The target is a thioredoxin family protein from Bacillales: MNEWTKEQFLKRLEKGDSGTLYLYTPLCGTCKVAGKMVEVLHEMFPKLSMGKADVNYLPDLAGKFQIESVPCLLLFKNGEVIEKIYAFYSVPFLYEKLTSL

The starting nanobody, numbered sequentially along its chain: QVQLQESGGGLVQAGGSLRLSCTTSGRLASNAMLSWFRQAPGEEREFVGAIHVGSGPTYYADSVKGRFTISRDNAKNTFYLQMNSLKTEDTAVYYCAAAELVDIGGELGLMEYWGQGTQVTVSS

Here is the predicted structure of the unmutated complex.
């Protein structure tokens, strides 16, 4: 799953893409497991635009979408952020969330 | 640690049917996802479908919806992929895989398990 810059993410929204942005930090203890779950989902949804980013490098985006903690999964549909997920729970839970995109 | 073994692959004519099996060496956790993937030579691995081990909902890639069905037999620790209306494009090595959360020394980890694969060849 590719690392995205702010500009790369915003460009995908402008294009009307659907997918996810996985937000993490290197010091986040639970982000390792959460990131692995999103990588598994990436294999199951090849047509979604899925990327990741270290939120420390995205202060403007964190403010705009009111990102309160990591790990965080931003869901966007047709170029609009529609949901923020902080509790990942399980791969089946996240799978269900992504089926609506 | 859980081991997965596929069986049931073979040669079948287009329009035909084939059932694959994935036998697990132990029970998967209820929060697990068991999935089928396939890979043709020179291509990237493709998601086929999955089942939520605990509650049972099934999911399918668009390319196989309506033709493939996932089911299970809890008594045999076995999951099935029923493949109907087969096309030459379905020719691939089919893998079963599972992902589950496991407590390792007080920390949750995501464990992934993969089978060795079974060849399916669809002739015209």

All structures and outcomes here are computed, and none has been measured experimentally.

In the nanobody's CDR2, Tyr59 rests against target Tyr95 and Glu96, hydrogen-bonding to the latter. Is the Y59W mutant predicted to outperform the starting design in binding?

Prediction: No, it underperforms, and the start remains the running best. No reliable pose emerges, so the cause is unclear, though the larger ring may fit poorly in this setting.

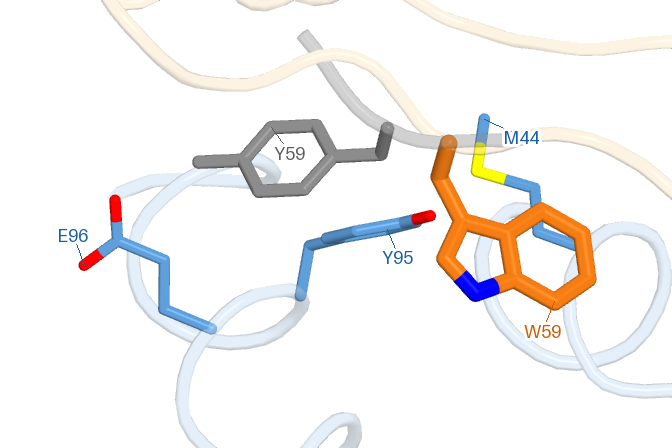
Y59W, with the old side chain gray, the new one orange, and target Met44, Tyr95 and Glu96 blue. Each close-up shows one of several predicted models, with close polar atoms joined by dashes; the text counts only contacts that most of the models share.

Binder His52 contacts target Pro92, and Leu101 in CDR3 contacts target Met37. Does H52F/L101I cost any predicted binding?

Prediction: Yes, a great deal. The mutant cannot be placed with confidence, and neither change can be blamed alone.

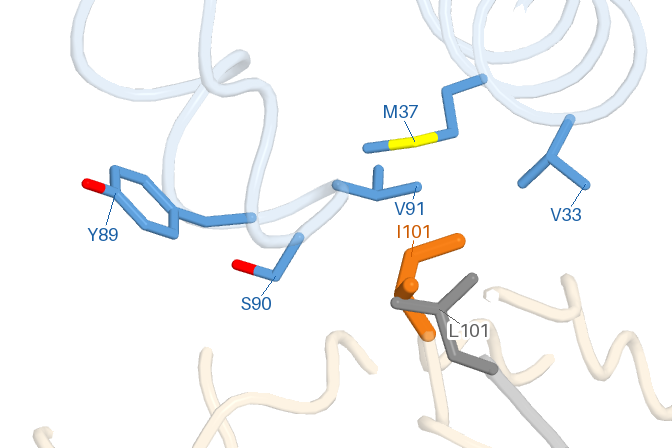
L101I beside target Val33, Met37, Tyr89, Ser90 and Val91.

Met33 in CDR1 lies against target Pro92 and Tyr95, while Leu108 in CDR3 grazes target Val33. Does M33V/L108I lose predicted affinity?

Prediction: Yes, the loss is large, and no dependable pose is found. Valine may lack methionine's reach, although the second change could also contribute.

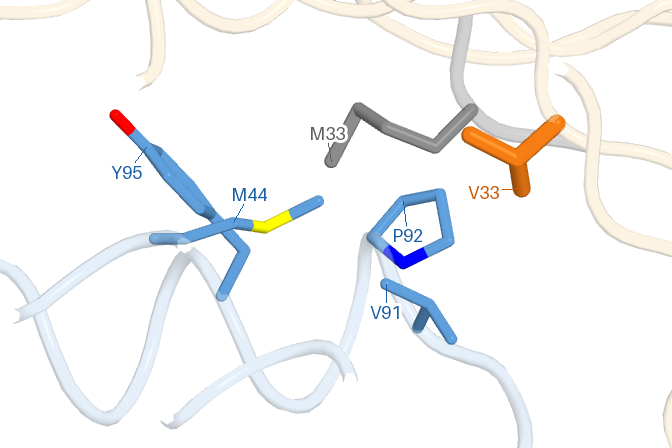
M33V near target Met44, Val91, Pro92 and Tyr95.

Binder His52 sits on target Pro92, and Gly109 in CDR3 only brushes target Val33. Is H52S/G109E expected to hold the target as well as before?

Prediction: Yes, and far better, so it becomes the running best. Ser52 keeps the proline contact, Glu109 forms a salt bridge with target Lys36, and binder Met33 now also reaches target Met44 and Val91. Charge pairing, reduced crowding at position 52, or both could be responsible.

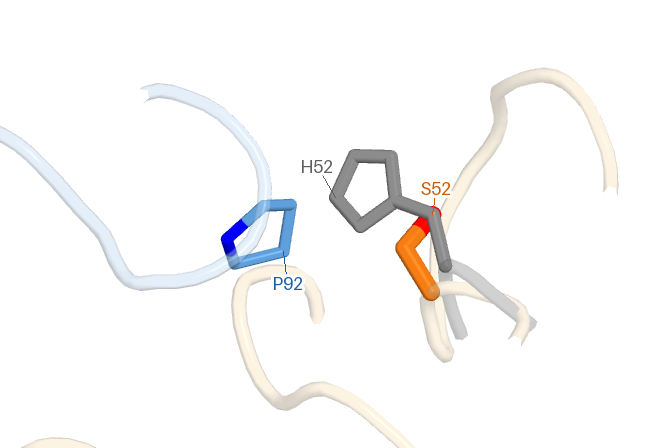
H52S next to target Pro92.

Binder Tyr59 now touches target Tyr95 and Thr99 and hydrogen-bonds to target Glu96. What happens to predicted binding when this design carries Y59W?

Prediction: It improves, and the change is carried forward. Trp59 lies against target Pro92 and Tyr95 and retains the hydrogen bond. Its broad indole probably covers this helix better. The same change hurt earlier, so its value depends on the background, perhaps on room freed by Ser52.

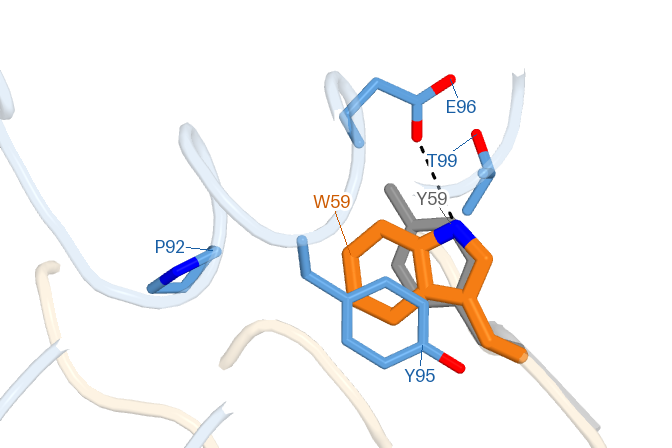
Y59W among target Pro92, Tyr95, Glu96 and Thr99.

Binder Met33 nestles among target Met44, Val91, Pro92 and Tyr95. Does M33W improve predicted binding?

Prediction: No, it makes it far worse, leaving no trustworthy pose. A rigid indole is probably too bulky for a space that flexible methionine can fill.

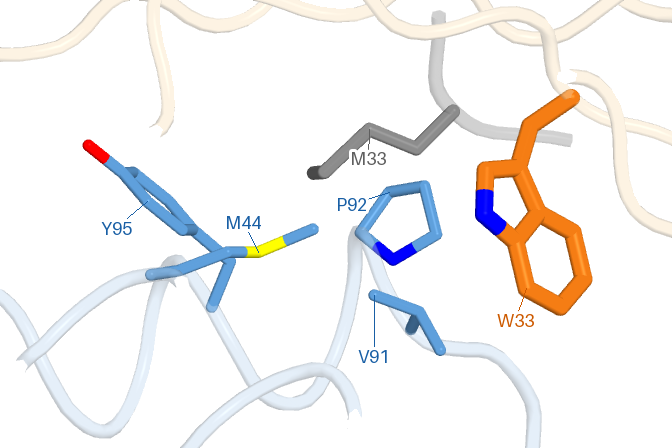
M33W facing target Met44, Val91, Pro92 and Tyr95.

Binder Met33 has those same partners, and binder Leu101 meets target Met37. Is M33V/L101I predicted to outperform the running best?

Prediction: No, it falls far short. Val33 keeps target Met44 and Val91 but loses Pro92 and Tyr95, and binder Phe37 parts from target Met44. Ile101 still meets target Met37. The contacts suggest that valine is too short, but the changes are not tested separately.

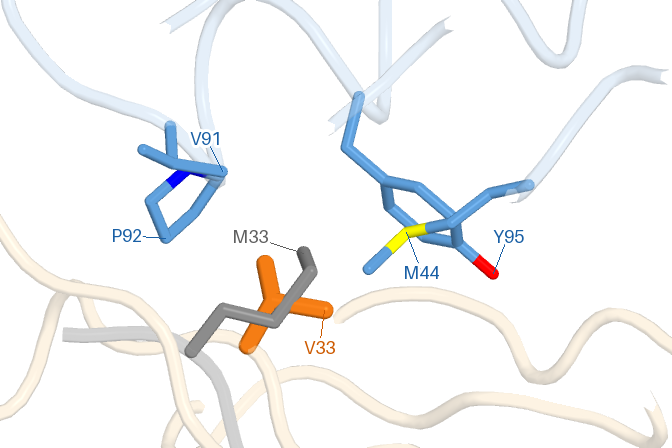
M33V with target Met44, Val91, Pro92 and Tyr95.

The side chain of binder Met33 spans from target Met44 to the helix bearing target Pro92. Does M33G cost anything in modelled binding?

Prediction: Yes, heavily, and the pose becomes uncertain. Removing the side chain presumably leaves a hole in the hydrophobic interface.

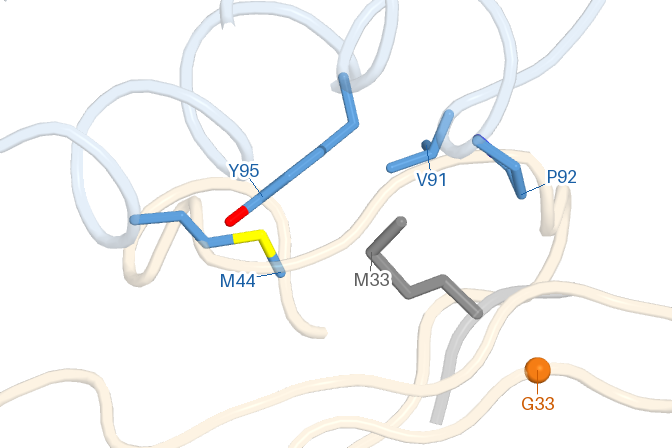
M33G laid onto the earlier pose, with target Met44, Val91, Pro92 and Tyr95.

Ala32 in CDR1 makes only glancing contact with target Pro92. Does the A32I mutant lose predicted affinity?

Prediction: Yes, a large amount. There is no reliable pose to explain why, but a branched side chain may crowd the interface or distort the loop.

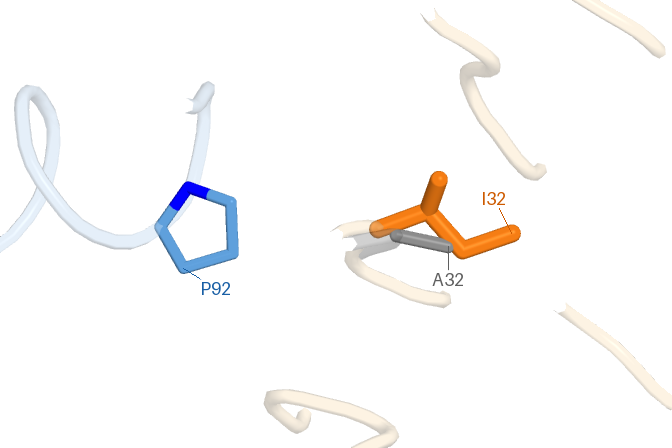
A32I laid onto the earlier pose, near target Pro92.

Binder Ala32 skims target Pro92, while its neighbor Met33 touches target Met44, Val91, Pro92 and Tyr95. Is A32W/M33I expected to hold on as well as the running best?

Prediction: No, far less well. The pose shifts, leaving Trp32 without a steady partner and Ile33 with only target Val91. Binder Trp59 picks up target Met44 and Val91, and binder Leu101 trades target Met37 for Lys36. Binder Ser52 and Leu110 lose target Pro92 and Met37, respectively. The altered CDR1 seems unable to sit as before.

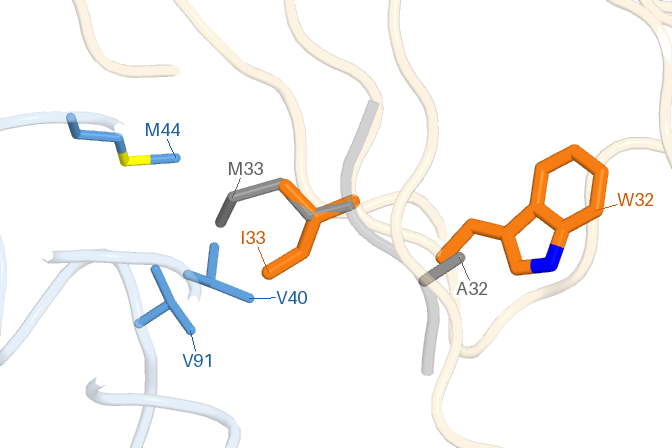
A32W/M33I with the old binder laid onto the new pose, near target Val40, Met44 and Val91.

Binder Leu101 leans on target Met37. What happens to predicted binding with L101G?

Prediction: It deteriorates sharply, and no convincing pose remains. Glycine likely gives up hydrophobic contact and may also loosen CDR3.

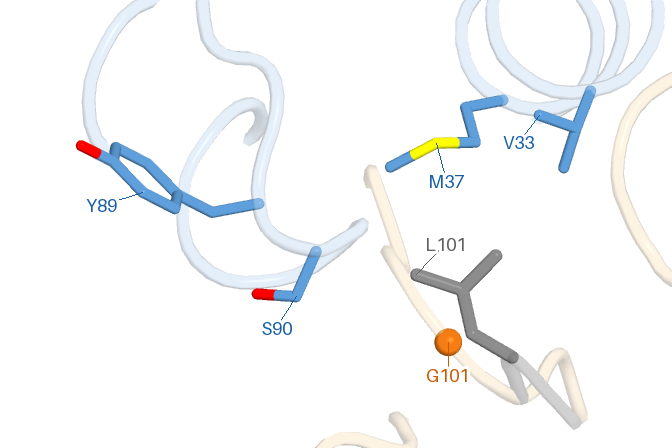
L101G laid onto the earlier pose, with target Val33, Met37, Tyr89 and Ser90.

Ala99 in CDR3 scarcely reaches target Val40. Does A99Y improve predicted binding?

Prediction: Yes, and the mutant becomes the running best. Tyr99 presses against target Val40 and Met44. Binder Leu110 gains target Val91, while binder Glu112 loses target Val40. The larger side chain probably covers nonpolar surface that alanine leaves unfilled.

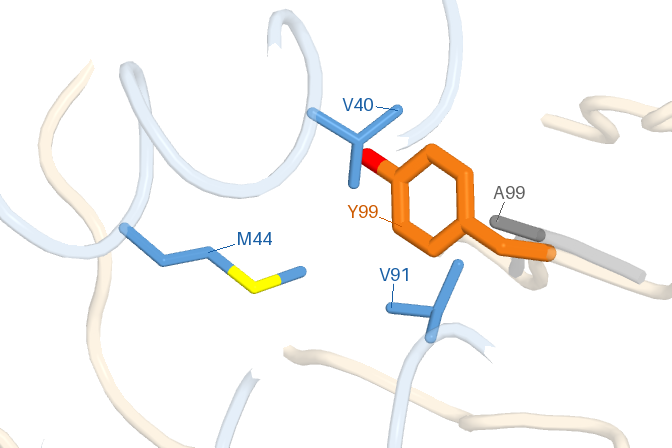
A99Y beside target Val40, Met44 and Val91.

Leu110 in CDR3 contacts target Lys36, Met37 and Val91. Is L110I predicted to outperform the running best?

Prediction: No, it underperforms. Ile110 keeps target Lys36 and Met37 but exchanges Val91 for Val33. The two side chains are similarly hydrophobic, so branching closer to the backbone probably fits less well.

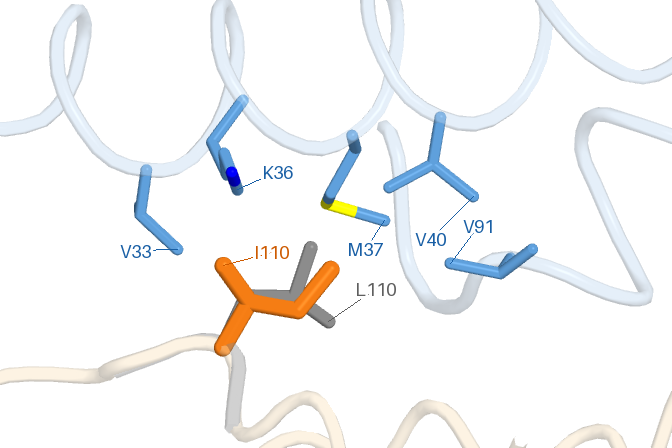
L110I among target Val33, Lys36, Met37, Val40 and Val91.

Binder Ser52 touches target Pro92. Does S52E cost any predicted binding?

Prediction: No, it holds about level, and the running best keeps serine. Glu52 maintains the proline contact, and binder Asn31 gains one with target Ser90. The position apparently tolerates a longer, flexible polar side chain.

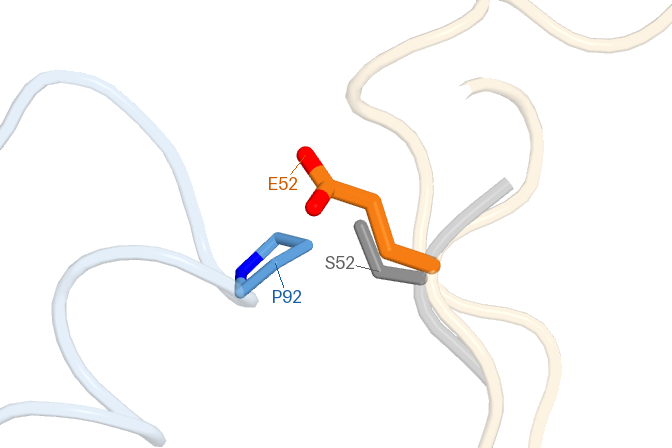
S52E next to target Pro92.

Ala29 in CDR1 has no consistent contact with the target. Does A29G lose predicted affinity?

Prediction: No, it is roughly preserved, though the change is not kept. Gly29 also lacks a target partner, which likely explains the tolerance. Binder Leu110 loses target Val91 without evident cost.

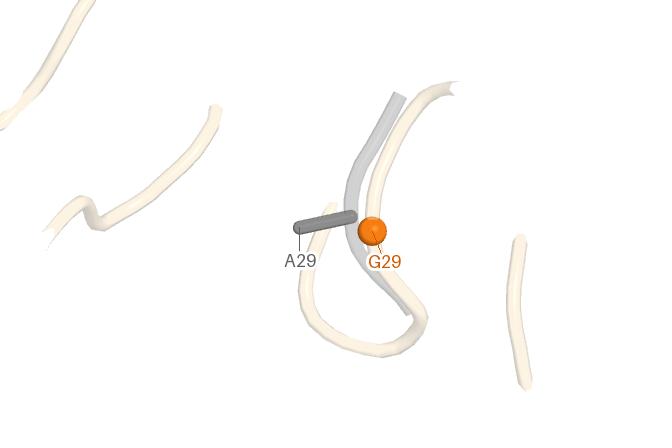
A29G, with no target residue close enough to draw.

Ser35 in CDR1 just brushes target Met44, and binder Leu110 meets target Lys36, Met37 and Val91. Is S35T/L110V expected to hold the target as well as before?

Prediction: No, it holds less well. Thr35 settles against target Met44 and binder Glu112 forms a salt bridge with target Lys36, but Val110 retains only that lysine. Lost hydrophobic contact may outweigh the gains, though either change could be responsible.

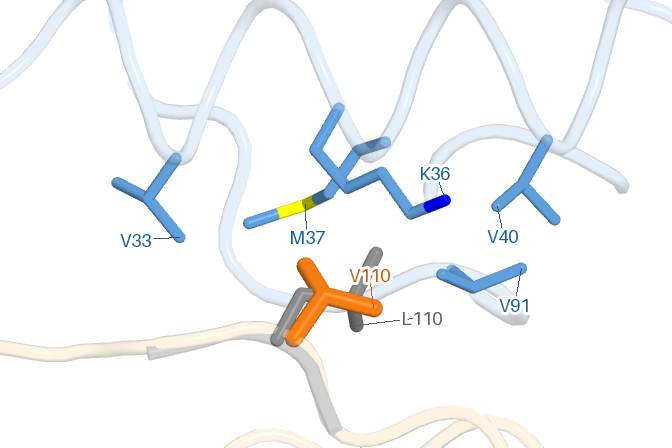
L110V among target Val33, Lys36, Met37, Val40 and Val91.

Binder Tyr99 covers target Val40 and Met44. What happens to predicted binding with Y99Q?

Prediction: It stays about level, and tyrosine is retained. Gln99 keeps only target Val40, and binder Leu110 loses target Val91. Reaching Val40 may therefore matter more than having an aromatic ring.

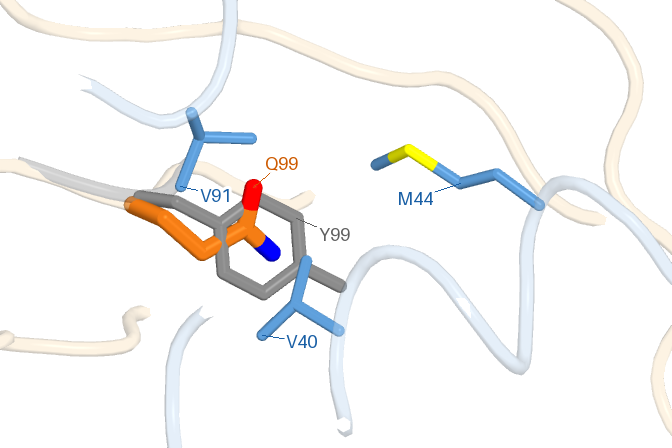
Y99Q beside target Val40, Met44 and Val91.

Binder Ser35 and Leu108 lightly touch target Met44 and Val33, respectively. Does S35F/L108V improve predicted binding?

Prediction: No, it makes it far worse. Phe35 reaches target Val40 and Met44, while Val108 remains peripheral. However, binder Met33 and Phe47 lose target Tyr95, and binder Phe37 loses target Met44. The new ring may wedge the surfaces apart, although its effect is not isolated.

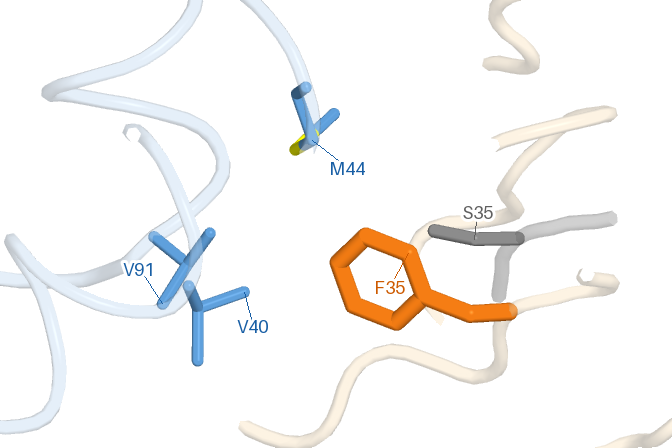
S35F near target Val40, Met44 and Val91.

Binder Leu101 now rests on target Met37 and Ser90. Is L101F predicted to outperform the running best?

Prediction: No, it does far worse. Phe101 keeps both partners and adds target Val33, but binder Glu112 ends up near the like-charged target Glu43. Repulsion or strain from accommodating the ring may outweigh the added contact.

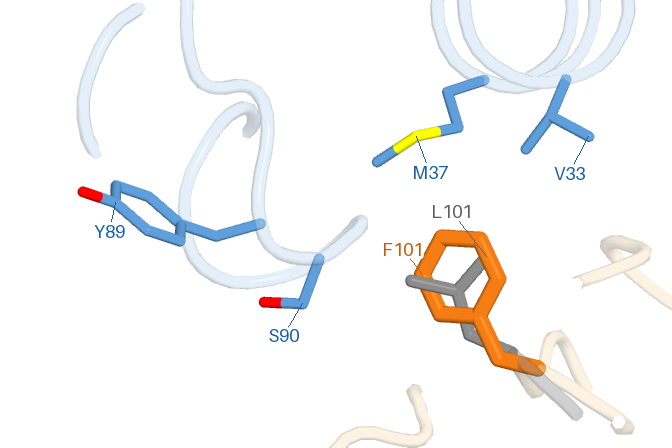
L101F beside target Val33, Met37, Tyr89 and Ser90.

The best design overall carries H52S/Y59W/A99Y/G109E, has a confidently modelled interface, and is predicted to bind far better than the start: QVQLQESGGGLVQAGGSLRLSCTTSGRLASNAMLSWFRQAPGEEREFVGAISVGSGPTWYADSVKGRFTISRDNAKNTFYLQMNSLKTEDTAVYYCAAYELVDIGGELELMEYWGQGTQVTVSS

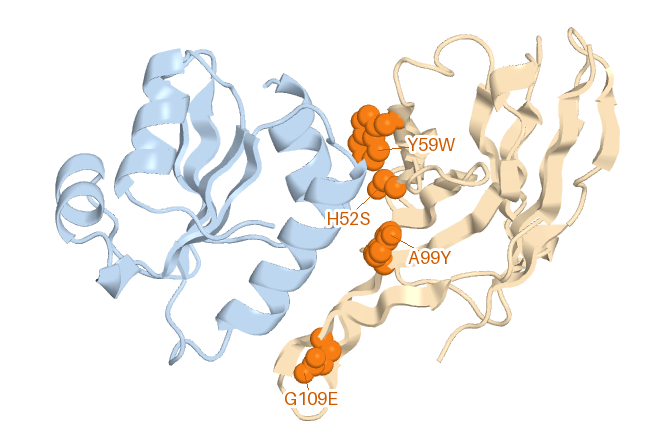
The final complex, with the target pale blue, the binder pale orange, and side chains that differ from the start as orange spheres.

The predictions favor closely fitted hydrophobic side chains over the target's helical patch of Met37, Val40, Met44, Val91, Pro92 and Tyr95. On the binder, that means flexible methionine at 33, leucines at 101 and 110, and a residue at 99 long enough to reach target Val40, such as tyrosine or glutamine. Framework Phe37 and Phe47 complete the packing, while binder Arg45 and Asp62 form salt bridges with target Glu43 and Lys47, though none of these positions is varied.

They also favor binder Ser52 together with Glu109, and tryptophan at 59 once that pair is present. Glutamate serves about equally well at 52. The Glu109 salt bridge and the Trp59 hydrogen bond are not among the final modelled contacts, so their importance is uncertain.

The changes to avoid are shrinking or enlarging binder residues 33 and 101, and placing isoleucine or valine at 33, 101 or 110. Mutants with added bulk at 32 or 35 also fare poorly. Several of these warnings rest on paired changes, but together they suggest that this target rewards matching shape more than extra hydrophobic bulk.